The target was a bacterial transferase with this sequence: MIKKIIGYIGLRMCNILPTNGSMINLGQQRIRAFFGKLFLSECGKYVNIQKNTSFSHTCKLGDYSGIGAGSNLFGTVIIGKYVMMGRNCTIHTQNHEFSRTDIPMCQQGPRPAKPVIIKDDVWIGDNVTILPGVTIGNGTILGASAVVAKDVPDFAIVGGNPAKILKYRNEKN

The starting binder was a nanobody, numbered sequentially along its chain: QLQLVESGGGLVQAGGSMRLSCAASRNINNYLIGWHRQAPGKQRELVAKIYDDYINYADSVKGRFTISRDNTKNTVYLQMNSLKVEDTAVYYCAAYSVTSTEDYWGQGTQVTVSS

Predicted structure:
Amino acid sequence: MIKKIIGYIGLRMCNILPTNGSMINLGQQRIRAFFGKLFLSECGKYVNIQKNTSFSHTCKLGDYSGIGAGSNLFGTVIIGKYVMMGRNCTIHTQNHEFSRTDIPMCQQGPRPAKPVIIKDDVWIGDNVTILPGVTIGNGTILGASAVVAKDVPDFAIVGGNPAKILKYRNEKN
Amino acid sequence: QLQLVESGGGLVQAGGSMRLSCAASRNINNYLIGWHRQAPGKQRELVAKIYDDYINYADSVKGRFTISRDNTKNTVYLQMNSLKVEDTAVYYCAAYSVTSTEDYWGQGTQVTVSS
Repeated sequence: MIKKIIGYIGLRMCNILPTNGSMINLGQQRIRAFFGKLFLSECGKYVNIQKNTSFSHTCKLGDYSGIGAGSNLFGTVIIGKYVMMGRNCTIHTQNHEFSRTDIPMCQQGPRPAKPVIIKDDVWIGDNVTILPGVTIGNGTILGASAVVAKDVPDFAIVGGNPAKILKYRNEKN
Repeated sequence: QLQLVESGGGLVQAGGSMRLSCAASRNINNYLIGWHRQAPGKQRELVAKIYDDYINYADSVKGRFTISRDNTKNTVYLQMNSLKVEDTAVYYCAAYSVTSTEDYWGQGTQVTVSS
């Protein structure tokens, strides 16, 4: 897949450009989006792929969604539409095996991968960590520095480590 | 415009089993399919989900519920074993397409577990 290689290299080279939305605008957002479309098998329009981001070509990025500067998405992460992702987020989709205690964990290999799915209209704060197999519902807010280990229902606001539901955006109170 | 129709709900005694079905109007590959439930006075919660070959369950139903899919029938099942009174709720089938913004929901089917 020559397109994916060109996209990968292009995204790496774009790290010399300013962040998207900087006062110095060299068209870097459109350039990063162009290479993102070459690298990803599914990439929407008007995406905001920021500086110093790392993600697998198996990821999907919906329309008007972004990957925040310095963020690392490991494995398959599916991102819907209108997702605002903060800086330095980390998304995991695979753990190491650890069930045996008679050999070192580094020799036990990986557990099966579990994709992370982020649905639509999600606001992810800075420094959020999302663990394998989690689904983030529509209209949710993940507070800064949250560690999200369980599915988040639609319209929930979560925070903390481990993240807990603080309230719902659609509550009448 | 995907349509989802749930069936299989009803009354069952605690400790019993029940299977819910969710028939889709077309191919459901590349959809995140989930069974949700809503007990009276509670928020709707996801109890089981399937995307591609990946299956996850809520902690409250792990080991008791099994989600499965028959792609030739465009149908997703929820096998519920060892039912508890706490499992009483309206159960909804939902489908989310990662290529569109649309969530599709069934009408729901009542499951009542009596002691």

Every structure and binding outcome described here was computed, and none was measured.

Round 1 swapped V to A at position 98, in the binder's CDR3, where valine had rested against target I78. Introducing this swap greatly increased predicted affinity, and the variant became the incumbent. A98 only grazed target I78 through K81. Elsewhere, binder Y54 gained contacts with target K114 and G133, including a backbone hydrogen bond to G133, while binder D59 and T101 lost contacts. The nanobody may have settled differently, but the contacts did not explain so large a gain.

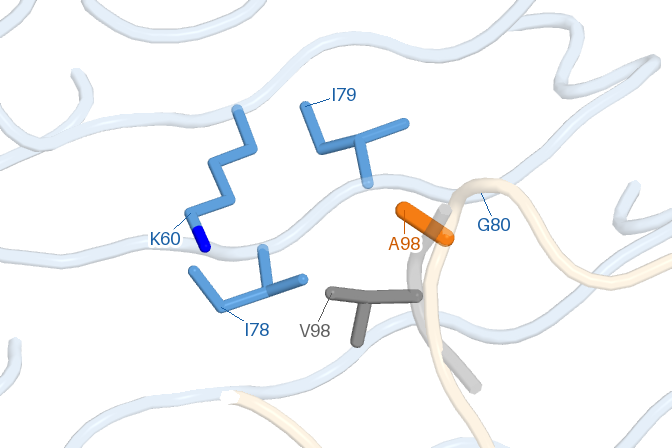
V to A at position 98, with the old side chain gray, the new one orange, and target K60, I78, I79 and G80 blue. Here and below, any dashes link polar atoms that lie close in one sampled model; some don't hold up in repeat predictions, and the text doesn't count them.

Round 2 swapped N to D at position 30, a CDR1 site that had brushed target K60. Given this swap, the nanobody was expected to bind about as well, and the incumbent stayed. D30 formed a salt bridge with target K60, perhaps repaying only the cost of stripping water from the charges.

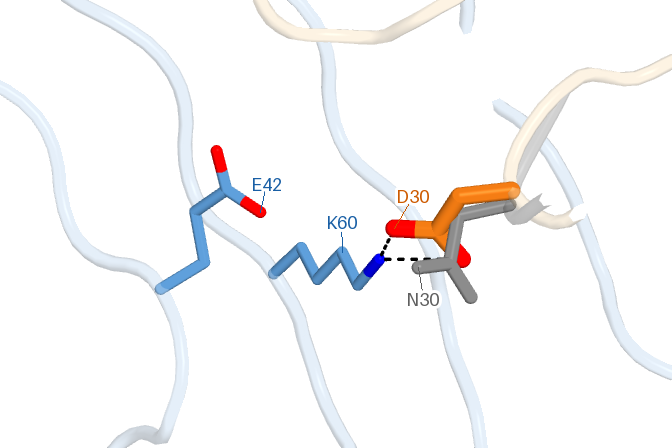
N to D at position 30, with target E42 and K60.

Round 3 combined K to N at position 49 with Y to W at position 96. In CDR2, K49 had hydrogen-bonded to target T135 and the G133 backbone and formed a salt bridge with D151. In CDR3, Y96 had lain against target I117, K119 and D120, hydrogen-bonding to the last. The pair was evaluated, and the prediction was unfavorable. W96 additionally reached target I78 and G80, but N49 merely grazed T135, and binder Y54 lost its hold on target G133. Losing the lysine's polar network probably outweighed the added packing.

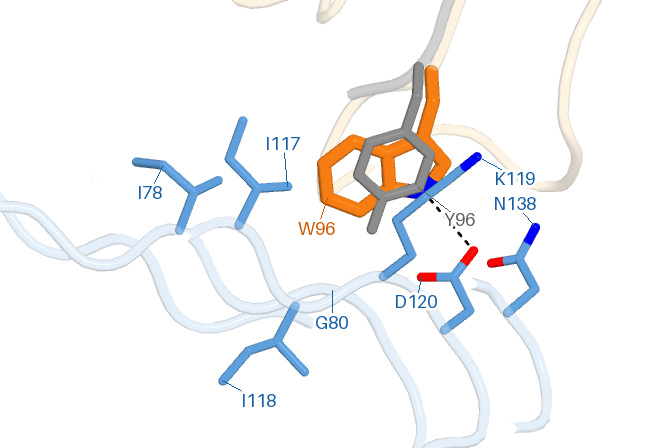
Y to W at position 96, with target I78, G80, I117, K119 and D120.

Round 4 swapped T to D at position 99 and T to P at position 101. These CDR3 threonines had lightly touched target K81, along with E42 and D120, respectively. Introducing both left predicted affinity essentially unchanged, and neither was kept. D99 sat near the like charge of target E42, while P101 retained the faint contacts, suggesting a tolerant stretch of loop.

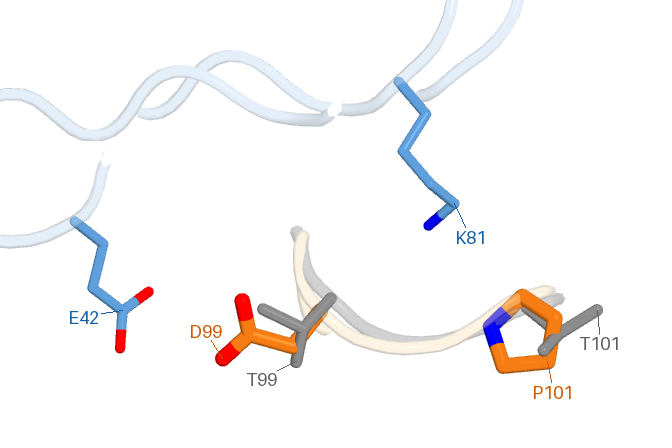
T to D at position 99 and T to P at position 101, with target E42 and K81.

Round 5 swapped K to E at position 49, replacing the lysine bonded to target G133, T135 and D151. With this swap, the nanobody was expected to bind far worse than the incumbent. No reliable binding arrangement emerged. Glutamate cannot donate lysine's hydrogen bonds and would likely repel target D151.

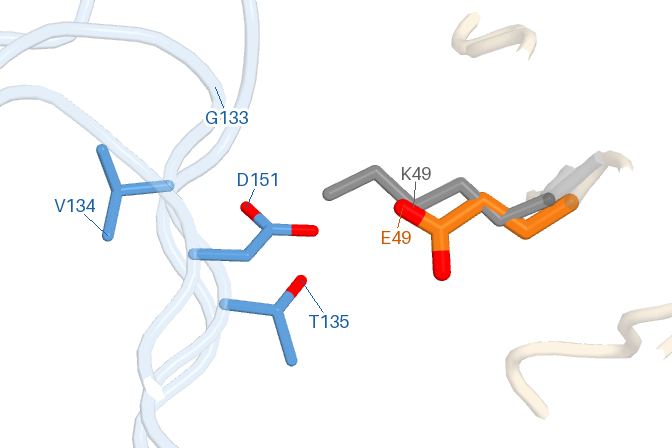
K to E at position 49, overlaid on the earlier pose, with target G133, V134, T135 and D151.

Round 6 paired Y to E at position 54 with A to S at position 98. In CDR2, Y54 had covered target K114, P115 and G133 and hydrogen-bonded to the G133 backbone, while A98 had skimmed target I78 through K81. The computed verdict was strongly unfavorable. The variant could not be placed with confidence. Loss of aromatic packing was a plausible cause, although the serine's share was not isolated.

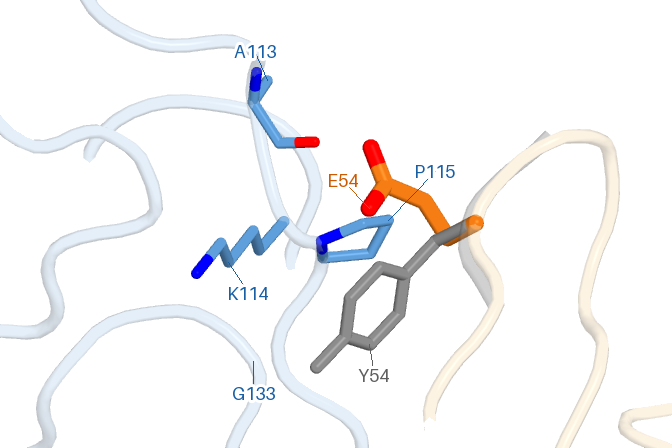
Y to E at position 54, overlaid on the earlier pose, with target A113, K114, P115 and G133.

Round 7 swapped K to R at position 49 and Y to R at position 96. The lysine had engaged target G133, T135 and D151, and the tyrosine I117, K119 and D120. Introducing the arginines sharply decreased predicted affinity. The pose was uncertain. R49 may have been too bulky for the lysine's site, or R96 may have been repelled by target K119.

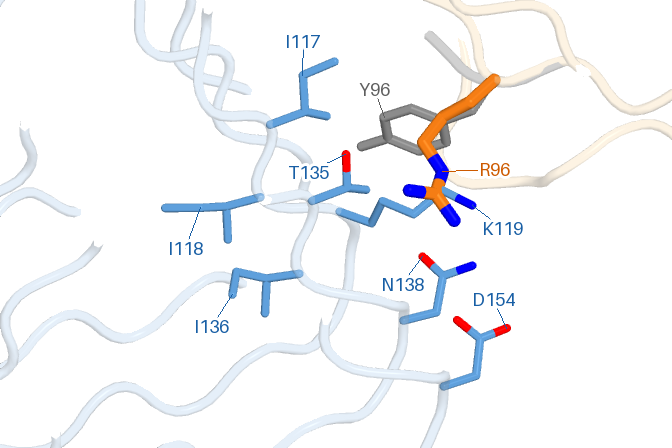
Y to R at position 96, overlaid on the earlier pose, with target I117, K119, N138 and D154.

Round 8 combined Y to W at position 54 with T to E at position 101. Y54 had leaned on target K114, P115 and G133, and T101 had grazed target K81 and D120. Given both swaps, the nanobody was expected to bind worse than the incumbent. W54 preserved the packing but lost the hydrogen bond to the target G133 backbone, and E101 made only faint contact. Either the missing hydroxyl or the new charge near target D120 could have been responsible.

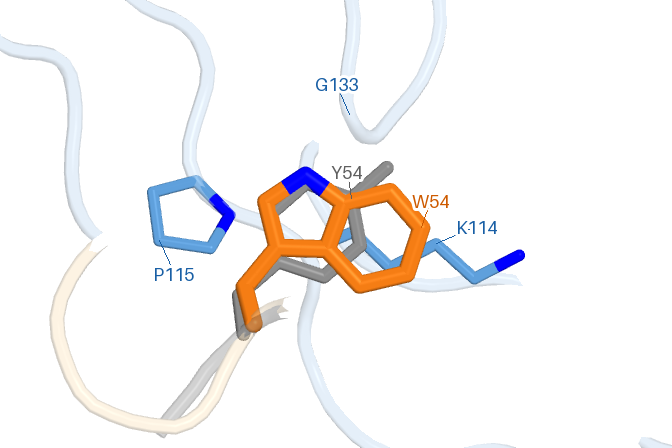
Y to W at position 54, with target K114, P115 and G133.

Round 9 swapped A to L at position 98 and T to N at position 99. The alanine had skimmed target I78 through K81, and the threonine E42 and K81. The predicted effect on binding was neutral, so the incumbent remained. L98 pressed against target E42, K60, G62 and G80 and made a backbone hydrogen bond to K81, while N99 hydrogen-bonded to target E42. These added contacts brought no evident benefit, possibly because leucine was covering a largely polar surface.

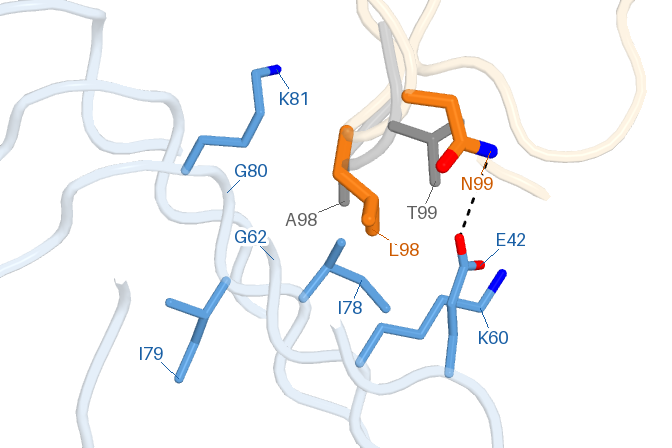
A to L at position 98 and T to N at position 99, with target E42, K60, G62, G80 and K81.

Round 10 paired L to D at position 32 with T to Y at position 101. In CDR1, L32 had rested on target I117, while T101 had brushed target K81 and D120. Introducing the pair greatly decreased predicted affinity. No dependable pose was found. Placing a carboxylate against hydrophobic target I117 was the likelier fault, though crowding by the tyrosine could not be excluded.

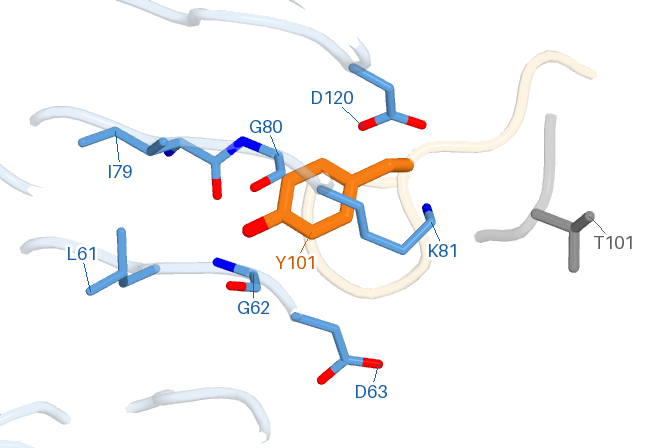
T to Y at position 101, overlaid on the earlier pose, with target D63, G80, K81 and D120.

Round 11 swapped S to I at position 100, a CDR3 residue that had made a backbone hydrogen bond to target K81. With isoleucine, the nanobody was expected to bind worse than the incumbent. I100 held no stable target contact, although binder T99 gained a hydrogen bond to target E42. The branched side chain may have disfavored the loop shape that serine allowed.

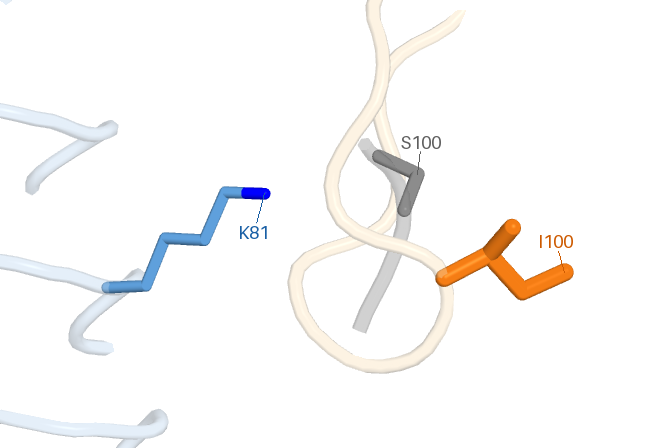
S to I at position 100, with target K81.

Round 12 swapped Y to W at position 96 alone, where tyrosine had contacted target I117, K119 and D120. The swap was evaluated, the prediction was favorable, and the variant became the incumbent. W96 kept those contacts, including the hydrogen bond, and extended to target I78 and G80. Binder N30 also gained a hydrogen bond to target K60. The larger ring probably covered more nonpolar surface while still offering a donor. This result pointed to the swap at position 49 as the liability in round 3.

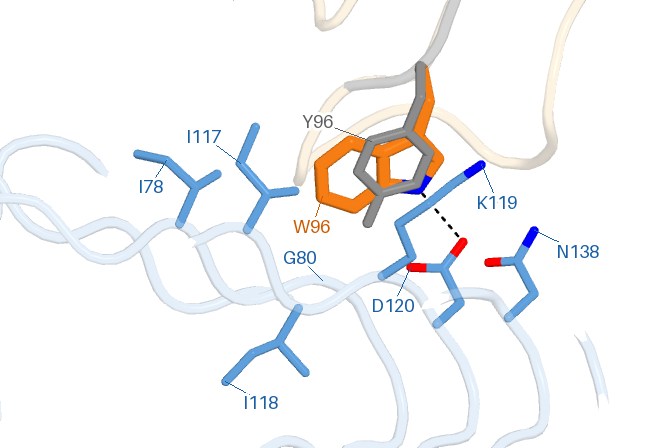
Y to W at position 96, with target I78, G80, I117, K119 and D120.

Round 13 combined N to S at position 56, in CDR2, with E to Y at position 102, in CDR3. Neither old residue had touched the target consistently in the incumbent. Given both swaps, the nanobody was expected to bind better, and both were carried forward. S56 remained unengaged, whereas Y102 lay against target D120 and N138 and made a backbone hydrogen bond to D120. Binder T99 and T101 took over from S100 in hydrogen-bonding to target K81. The contacts suggested that an aromatic ring suited the vicinity of D120 better than an acid, but neither swap was tested alone.

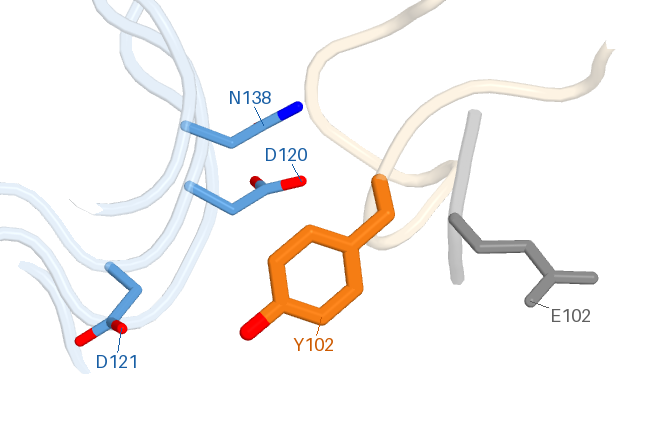
E to Y at position 102, with target D120, D121 and N138.

Round 14 swapped A to V at position 98, restoring the starting residue where alanine had grazed target K60, G62 and I78 through K81. Introducing valine left predicted affinity about the same, and the incumbent kept alanine. V98 now met target E42 and K60 rather than I78, so alanine's advantage in round 1 apparently depended on the surrounding loop.

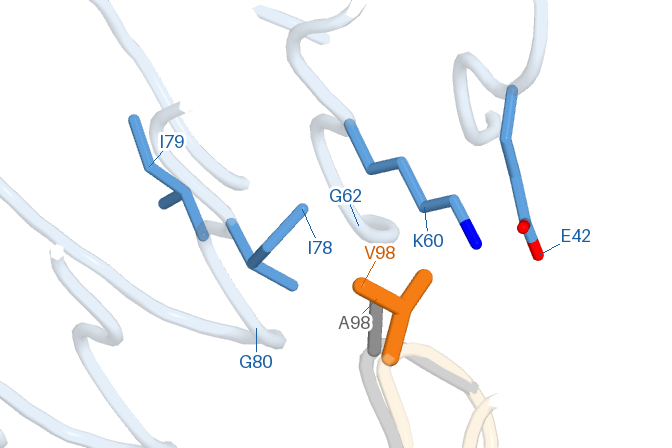
A to V at position 98, with target E42, K60, G62 and I78.

Round 15 swapped T to R at position 99, where threonine had made a backbone hydrogen bond to target K81. The computed verdict was neutral, and the swap was not kept. R99 retained that bond and added packing and a salt bridge with target E42, while binder T101 lost its packing against K81. As in round 2, a new charge pair seemed to be worth little.

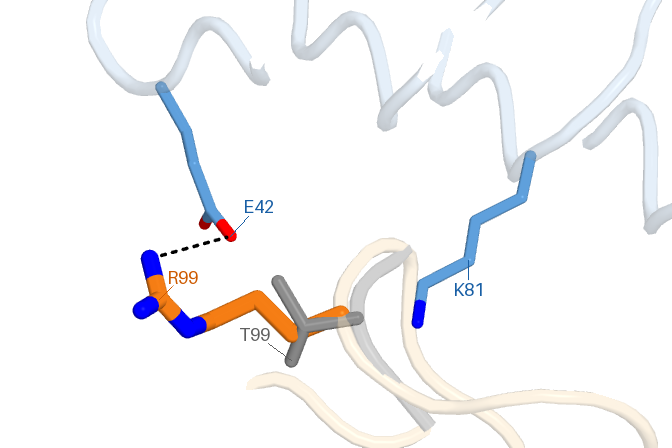
T to R at position 99, with target E42 and K81.

The best design overall came from round 13, carried S56, W96, A98 and Y102, and was predicted to bind far better than the start: QLQLVESGGGLVQAGGSMRLSCAASRNINNYLIGWHRQAPGKQRELVAKIYDDYISYADSVKGRFTISRDNTKNTVYLQMNSLKVEDTAVYYCAAWSATSTYDYWGQGTQVTVSS

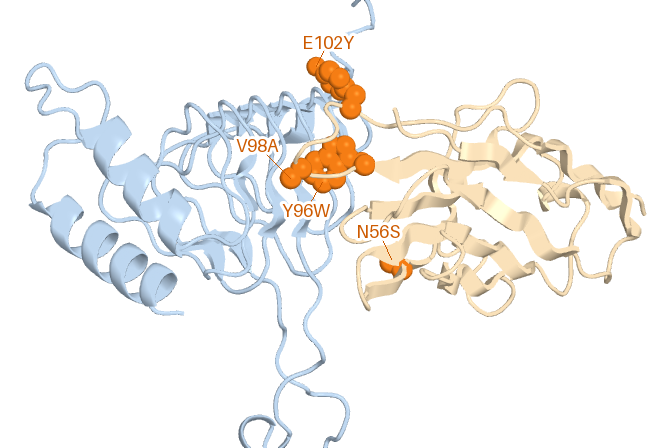
The final complex, with the target pale blue, the binder pale orange, and side chains that differ from the start as orange spheres.

The predictions favored a binder that covered target I78, P115 and I117 with nonpolar and aromatic side chains, supplied here by L32, Y51, Y54 and W96. They preferred lysine at binder position 49 to engage target G133, T135 and D151, tyrosine at 54 for packing plus a hydrogen bond, and tryptophan at 96. Binder Y102 and D103 completed the interface at target K119, D120 and N138, and serine was preferred over isoleucine at position 100. Extra contacts from positions 30, 98 and 99 offered little. The changes to avoid were an acid at 49 and, on the less direct evidence of paired swaps, other replacements of that lysine or a charge at 32, 54 or 96.